# Mutating a minibinder against a Weissella oryzae epimerase/dehydratase family protein

Our target was an NAD-dependent epimerase/dehydratase family protein from Weissella oryzae.

Target sequence: MEEQDIVYANLGPSPMAEMAKAVVKAAEKSNVRRLIWVATIGIYEEEPKAAIPEMRLQGGMMDDPNSYIGDEPLGADIIEASSIISTIIRPNLLTNDGQSDYVINARTDQVEVAEVSRGNVAHFISQLILQPEQYQNDSVAITNL

Starting minibinder: ELDELLVEALAEELRDRGVPVATLELGGIPVPVAGPPERLDRTRRSVLARARRDGDRRRFRWRWWRRR

Predicted starting complex, target first:
């Protein structure tokens, strides 16, 4: 099996759906077949129901594609529907701290609203870049332990 | 458009492990690419060849991440 070139995409808020389309198109035109896409916690409403209203106030409305929380699921859907082998990373609430211990949750897990340090997210991404066979066509949440 | 603090944290992790990283700009969208050196250089050459063919260097740009 050929080794895969890896693209890491950590794009800021909106328009995530448009950026996802552009990144997929570019990857299909180049030698890039593996994509690590940074989304956010909550794109599957995986947090407890009591926490959902506060998350929506900060991120917008799920049915508004111009809002952060509405745009992020659209972007992730575009990535997952593509022929590119992807890993969707859903960080919890980011802090600017270094590496510590963290937990990975599967796509279907309920995930408590909590913090994750940028150091932990960076560590996980670096491991994916070095071992790109892991989490192919998968979606994972990352939270500080 | 990138979370610059996360990019810096990732750059430090990859630098410590000797993994080369570059930014490929596609139509103004910055996309980091990483991988073993030889594979990444192949991607770089492909991008530069495409930029020459299309005559639009702003659509296809390559920038290595700094070592420090």
């Amino acid at each position: 099996m050929e080794e895969q070139d890896i693209v890491y995409a950590n794009l800021g808020p909106s328009p995530m759906a448009e950026m996802a389309k552009a990144v997929v198109k570019a990857a299909e035109k180049s030698n890039v077949r593996r994509l690590i896409w940074v989304a956010t916690i909550g794109i599957y409403e995986e947090e407890p129901k009591a926490a959902i209203p506060e998350m929506r106030l900060q991120g917008g409305m799920m049915d508004d594609p111009n809002s952060y929380i509405g745009d992020e699921p659209l972007g992730a859907d575009i990535i997952e529907a593509s022929s590119i082998i992807s890993t969707i990373i859903r960080p919890n609430l980011l802090t600017n701290d270094g590496q510590s211990d963290y937990v990975i949750n599967a796509r279907t897990d309920q995930v408590e609203v909590a913090e994750v340090s940028r150091g932990n997210v960076a560590h996980f991404i670096s491991q994916l870049i070095l071992q790109p066979e892991q989490y192919q066509n998968d979606s994972v949440a990352i939270t500080n332990l | 458009e990138l979370d610059e603090l996360l990019v810096e944290a990732l750059a430090e992790e990859l630098r410590d492990r000797g993994v080369p990283v570059a930014t490929l700009e596609l139509g103004g969208i910055p996309v980091p690419v990483a991988g073993p050196p030889e594979r990444l250089d192949r991607t770089r050459r492909s991008v530069l060849a495409r930029a020459r063919r299309d005559g639009d260097r702003r659509r296809f740009r390559w920038r290595w991440w700094r070592r420090r």

Every structure here was computed rather than measured, so please take each effect on binding as a prediction.

## Round 1: E1D, L6N, R17D

We began with E1D at the binder's N-terminus and L6N and R17D in its first helix. The starting design had no reliable placement on the target, so we couldn't say what the old residues touched.

The variant underperformed in silico and was dropped. It had no reliable placement either. Losing a hydrophobic leucine or adding negative charge may have hurt, but the effects could not be separated.

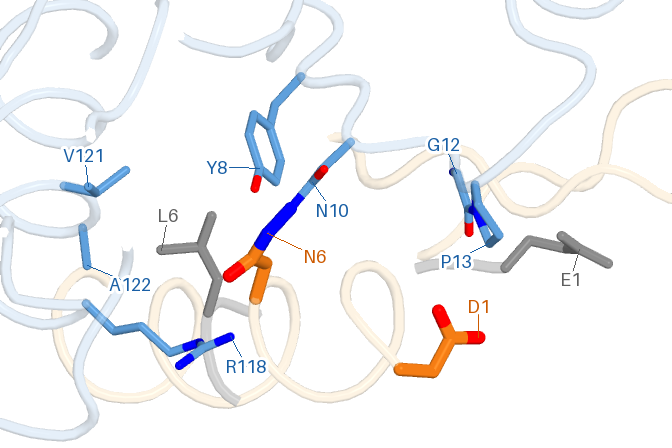
L6N and E1D near target Tyr8, Asn10, Arg118, Val121 and Ala122, with old side chains gray, new ones orange and target residues blue. In every panel, a dashed line is a polar contact in that particular model; the text follows the consensus of the predictions, so the two can differ.

## Round 2: L10I, L26I, A34E

Back on the starting design, L10I changed the first helix, L26I the first strand and A34E the second strand. None of the old residues had known partners.

The modelled interaction got weaker, and the pose remained uncertain. Isoleucine branches closer to the backbone than leucine, and glutamate adds charge, but no contacts told us which mattered.

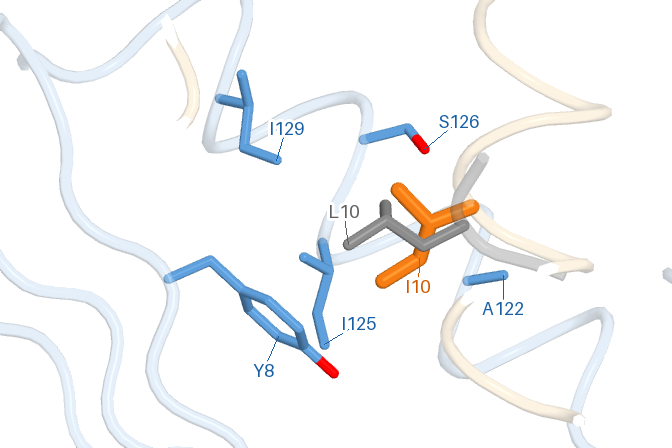
L10I with target Tyr8, Ala122, Ile125, Ser126 and Ile129.

## Round 3: A34S

Next, A34S alone added a hydroxyl to binder Ala34, whose partners were still unknown.

This variant underperformed the starting design in silico. Without a trustworthy pose for either, we had no structural explanation, and alanine stayed.

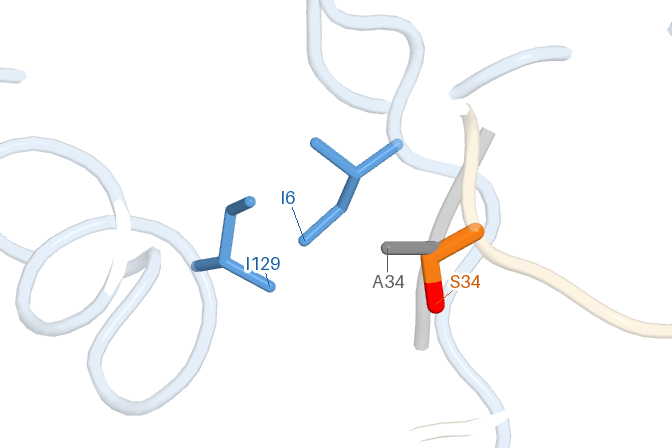
A34S beside target Ile6 and Ile129.

## Round 4: V33N

One position over, V33N put a polar amide in place of binder Val33, which had no assignable contacts.

The result was a weaker modelled interaction, again without a settled pose. Valine suits a beta strand better than asparagine, so the binder's own structure may have suffered.

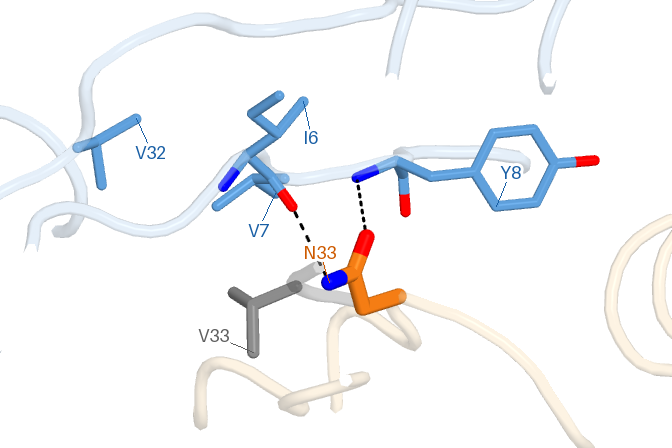
V33N with target Ile6, Val7, Tyr8 and Val32.

## Round 5: L14D

What about a charge in the first helix? L14D replaced binder Leu14, whose position against the target was likewise unresolved.

In silico it underperformed, leaving the starting sequence as the best design so far. No dependable contacts emerged, although aspartate is a poor helix former and plausibly a poor substitute for a greasy side chain.

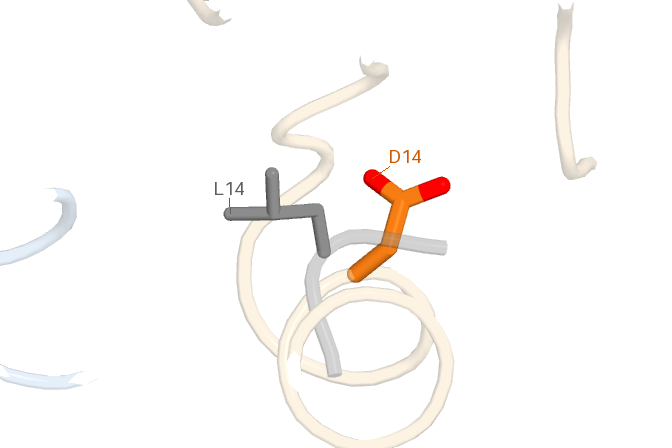
L14D, with the old binder laid onto the new pose and no target residue near enough to draw.

## Round 6: L5Y

L5Y put an aromatic ring near the start of the same helix. Binder Leu5 had no established partner.

The modelled interaction got stronger, and the mutation was carried forward. Now we had contacts to read: binder Tyr5 lay against target Asn96. Tyrosine's broad ring and polar tip may suit that polar loop better than leucine, helping the binder settle.

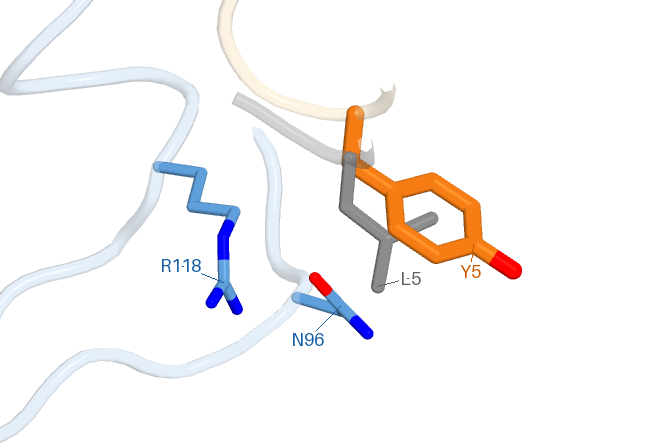
L5Y with target Asn96 and Arg118.

## Round 7: A9P, L14T, V31Q

Onto the Tyr5 design came A9P, L14T and V31Q. Binder Ala9 had grazed target Arg118 and Ala122, binder Leu14 had rested on target Ser126, Ile129 and Leu130, and binder Val31 had met target Ala9.

The trio underperformed by a wide margin in silico and was discarded. The defined pose was gone. Proline may have disrupted the helix, while threonine and glutamine offered less hydrophobic surface; any of them could have been responsible.

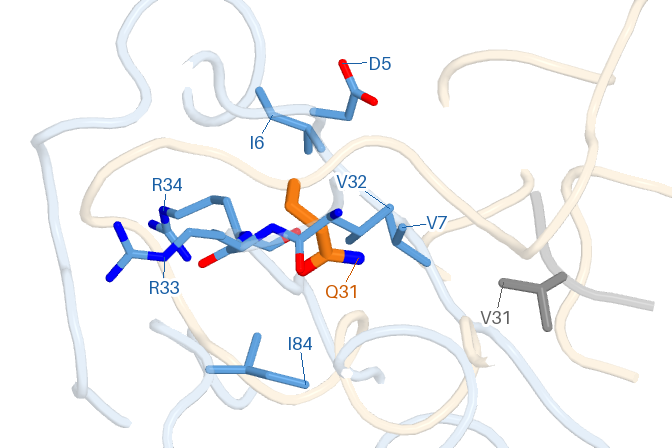
V31Q, with the variant laid onto the earlier design's pose, near target Asp5, Ile6, Val7 and Val32.

## Round 8: R17I, V33P, R42G

This round combined R17I, V33P and R42G. Binder Arg17 had leaned on target Leu130 and binder Val33 on target Val7, while Arg42, in the binder's second helix, had only brushed target Asn31.

The modelled interaction became much weaker, so the Tyr5 design stood. The variant could not be placed with confidence. Proline removes a strand's backbone NH and glycine loosens a helix, so damage to the fold was one possible cause.

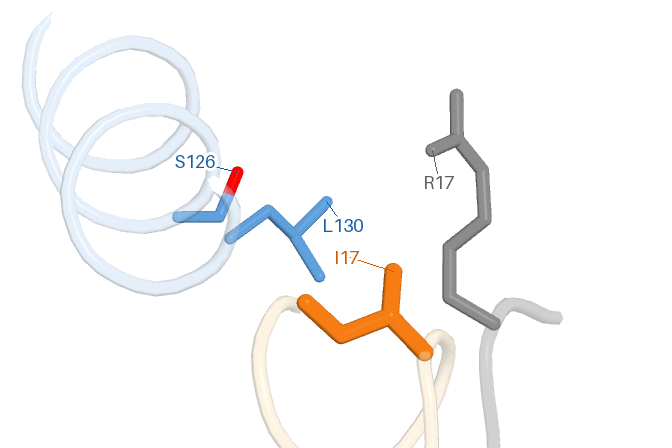
R17I beside target Ser126 and Leu130.

## Round 9: P32V

Now consider P32V, in the binder's second strand. Pro32 had sat against target Tyr8 and shared a backbone hydrogen bond with it.

This mutation far outperformed the best design so far in silico and was kept. The pose shifted, and binder Val32 paired its backbone with target Val7. Binder Leu2 and Asp3 gained backbone hydrogen bonds to target Asn10 and Ala9, respectively, and binder Leu26 reached target Ala27. Some contacts went, including the bond from binder Ala34 to target Ile6.

Valine favors strands and has the NH that proline lacks, which probably allowed a better alignment with the target's strand.

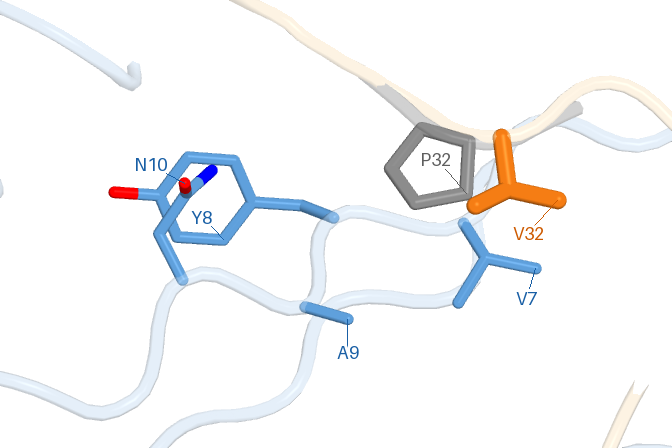
P32V along target Val7, Tyr8, Ala9 and Asn10.

## Round 10: R50Y

With Tyr5 and Val32 in place, R50Y altered the second helix. Binder Arg50 had been close to another positive charge, target Lys29.

A much weaker modelled interaction followed, and arginine stayed. Binder Tyr50 contacted target Lys25 in a shifted pose. Although new contacts appeared, binder Leu2 lost its bond to target Asn10, and binder Leu26 and Ile29 left target Ala27 and Val23. The rearrangement apparently cost more than any relief from repulsion was worth.

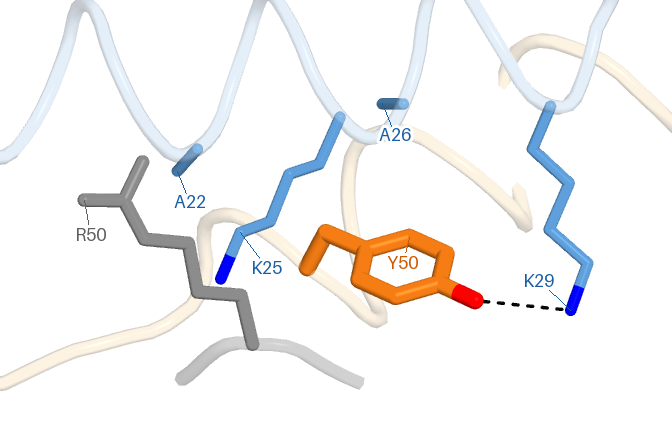
R50Y, with the old binder laid onto the new pose, near target Ala22, Lys25, Ala26 and Lys29.

## Round 11: L2M, P30H, A34P

Then came L2M, P30H and A34P. The backbones of binder Leu2 and Pro30 had hydrogen-bonded to target Asn10. Binder Ala34 had paired with the backbone of target Asp5 and touched target Ile129.

The variant underperformed heavily in silico and was set aside. It had no credible pose. Proline at position 34 could have interrupted strand pairing, although that mutation was never tested alone.

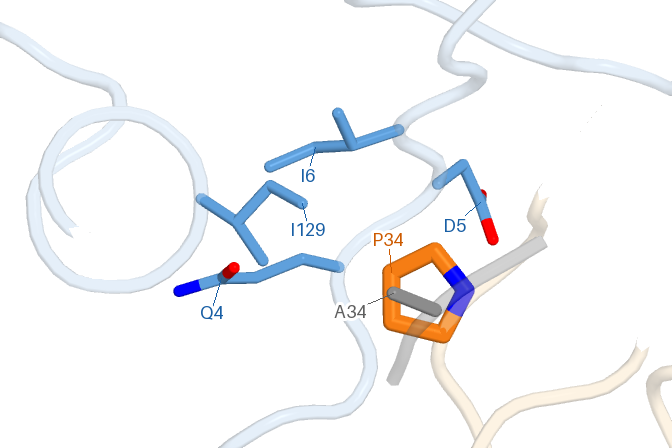
A34P with target Gln4, Asp5, Ile6 and Ile129.

## Round 12: D3Q, L26G

D3Q and L26G involved separate patches. Binder Asp3 had formed a salt bridge with target Arg118, touched target Leu11 and bonded to the backbone of target Ala9. Binder Leu26 had covered target Ala26 and Ala27.

The modelled interaction weakened sharply, and neither mutation survived. The placement became uncertain. Glutamine cannot supply the salt bridge's charge, and glycine has no side chain to pack, so either loss could explain it.

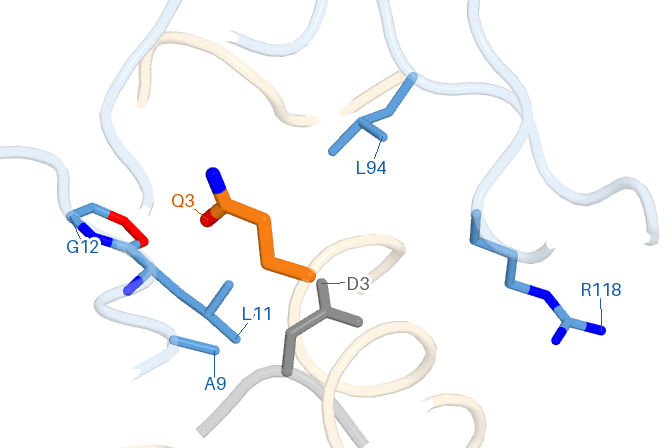
D3Q among target Ala9, Leu11, Leu94 and Arg118.

## Round 13: L6K

L6K was a single change in the first helix, where binder Leu6 had nestled against target Val121 and Ala122.

In silico, lysine greatly underperformed leucine and was rejected. It found no lasting target contact, the pose moved, and binder Leu2 and Asp3 lost their backbone bonds to the target. That nonpolar patch probably could not accommodate a charge, particularly with target Arg118 nearby.

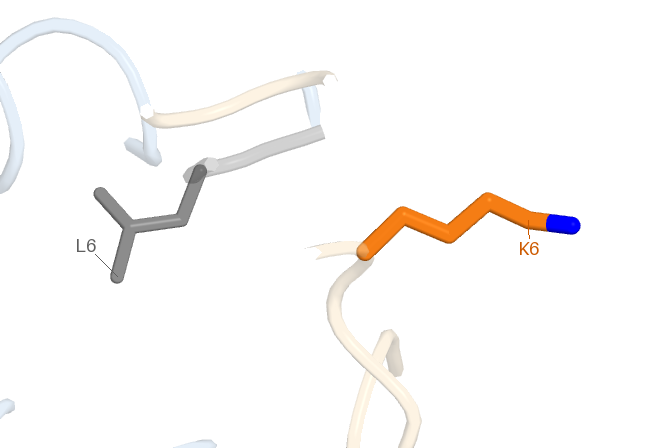
L6K, with the old binder laid onto the new pose and no target residue within drawing range.

## Round 14: A34S, D41E

Here A34S returned, alongside D41E. Binder Ala34 still had its backbone bond to target Asp5 and its contact with target Ile129. Asp41, in the binder's second helix, had no consistent partner.

Together they made the modelled interaction stronger, and both were retained. Binder Ser34 only skimmed target Asp5 and Ile129, and binder Glu41 found no regular partner. Binder Leu10 gained contact with target Ile129, while binder Val33 lost target Gln4 and Ile6.

Those contacts did not clearly explain the gain. Remember that A34S alone underperformed in round 3; either the changed background or D41E might have made the difference.

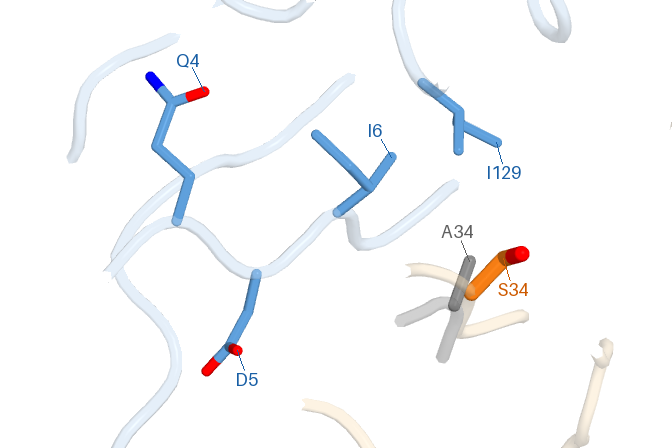
A34S with target Gln4, Asp5, Ile6 and Ile129.

## Round 15: V31I, E38K, R39V

That design then received V31I, E38K and R39V. Binder Val31 had lightly touched target Val7 and Tyr8. In the binder's second helix, Glu38 had no persistent contact, while Arg39 had lain along target Glu2, Glu3 and Gln4, hydrogen-bonding to the Glu2 backbone.

The combination outperformed its parent in silico and became the best design so far. Binder Ile31 packed against target Ile6, binder Val39 kept target Glu2 and Gln4, and binder Lys38 stayed unengaged. Binder Pro30 gained packing with target Asn10, though binder Leu26 and Ile29 lost target Ala27 and Val23.

The larger isoleucine may have fitted the hydrophobic strand better, but no mutation could be credited individually.

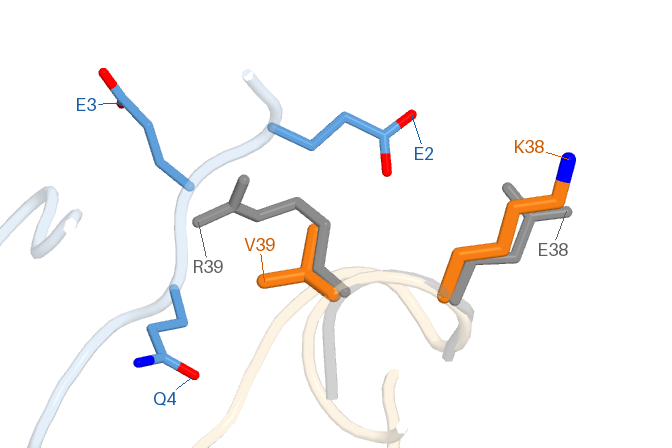
R39V and E38K, with the old binder laid onto the new pose, beside target Glu2, Glu3 and Gln4.

## Round 16: E13V, V32D

E13V and V32D changed the first helix and second strand. Binder Glu13 had rested against target His123 and Ser126, and binder Val32 had both packed and paired with target Val7.

The modelled interaction got far weaker, and the pair was dropped. No convincing pose remained. Aspartate keeps a backbone NH but lacks valine's hydrophobicity and strand preference, which may have mattered here, though E13V could also have contributed.

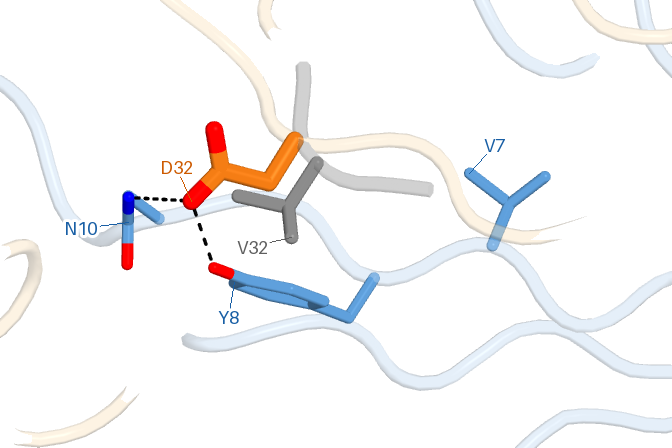
V32D near target Val7, Tyr8 and Asn10.

## What the predictions favored

The overall best design came from round 15 and far outperformed the start in silico. It carried L5Y, V31I, P32V, A34S, E38K, R39V and D41E, and its interface was predicted with confidence.

Final minibinder: ELDEYLVEALAEELRDRGVPVATLELGGIPIVVSGPPKVLERTRRSVLARARRDGDRRRFRWRWWRRR

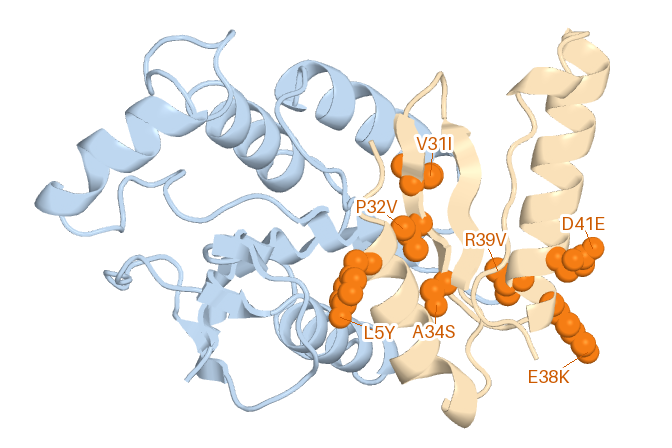
The whole final complex, with the target pale blue, the binder pale orange and side chains that differ from the start as orange spheres.

So what did this target want? First, the predictions favored a binder strand paired with the target's own. Valine at binder position 32, opposite target Val7, gave the clearest gain. Beside it, binder Ile31 met target Ile6, and the small Ser34 ended up backbone-bonded to target Asp5.

Second, they favored a hydrophobic helix face. Binder Leu6, Leu10 and Leu14 lay along the target helix from Val121 to Leu130, flanked by the long side chains of binder Glu13 and Arg17. At one end, the binder's aromatic Tyr5 met target Asn96 and Arg118, and its acidic Asp3 formed a salt bridge with that arginine. The binder's N-terminal backbone bonded along target Ala9 to Leu11, while its nonpolar Leu26 and Ile29 covered a patch of target Tyr8, Met19, Val23 and Ala26.

Finally, the predictions disfavored lysine at binder position 6, aspartate at 14, proline at 32, asparagine at 33 and tyrosine at 50. With less certainty, because the mutations came in groups, they also argued against new prolines in the contacting helix or strand, a charge at position 32, and giving up Asp3 or Leu26.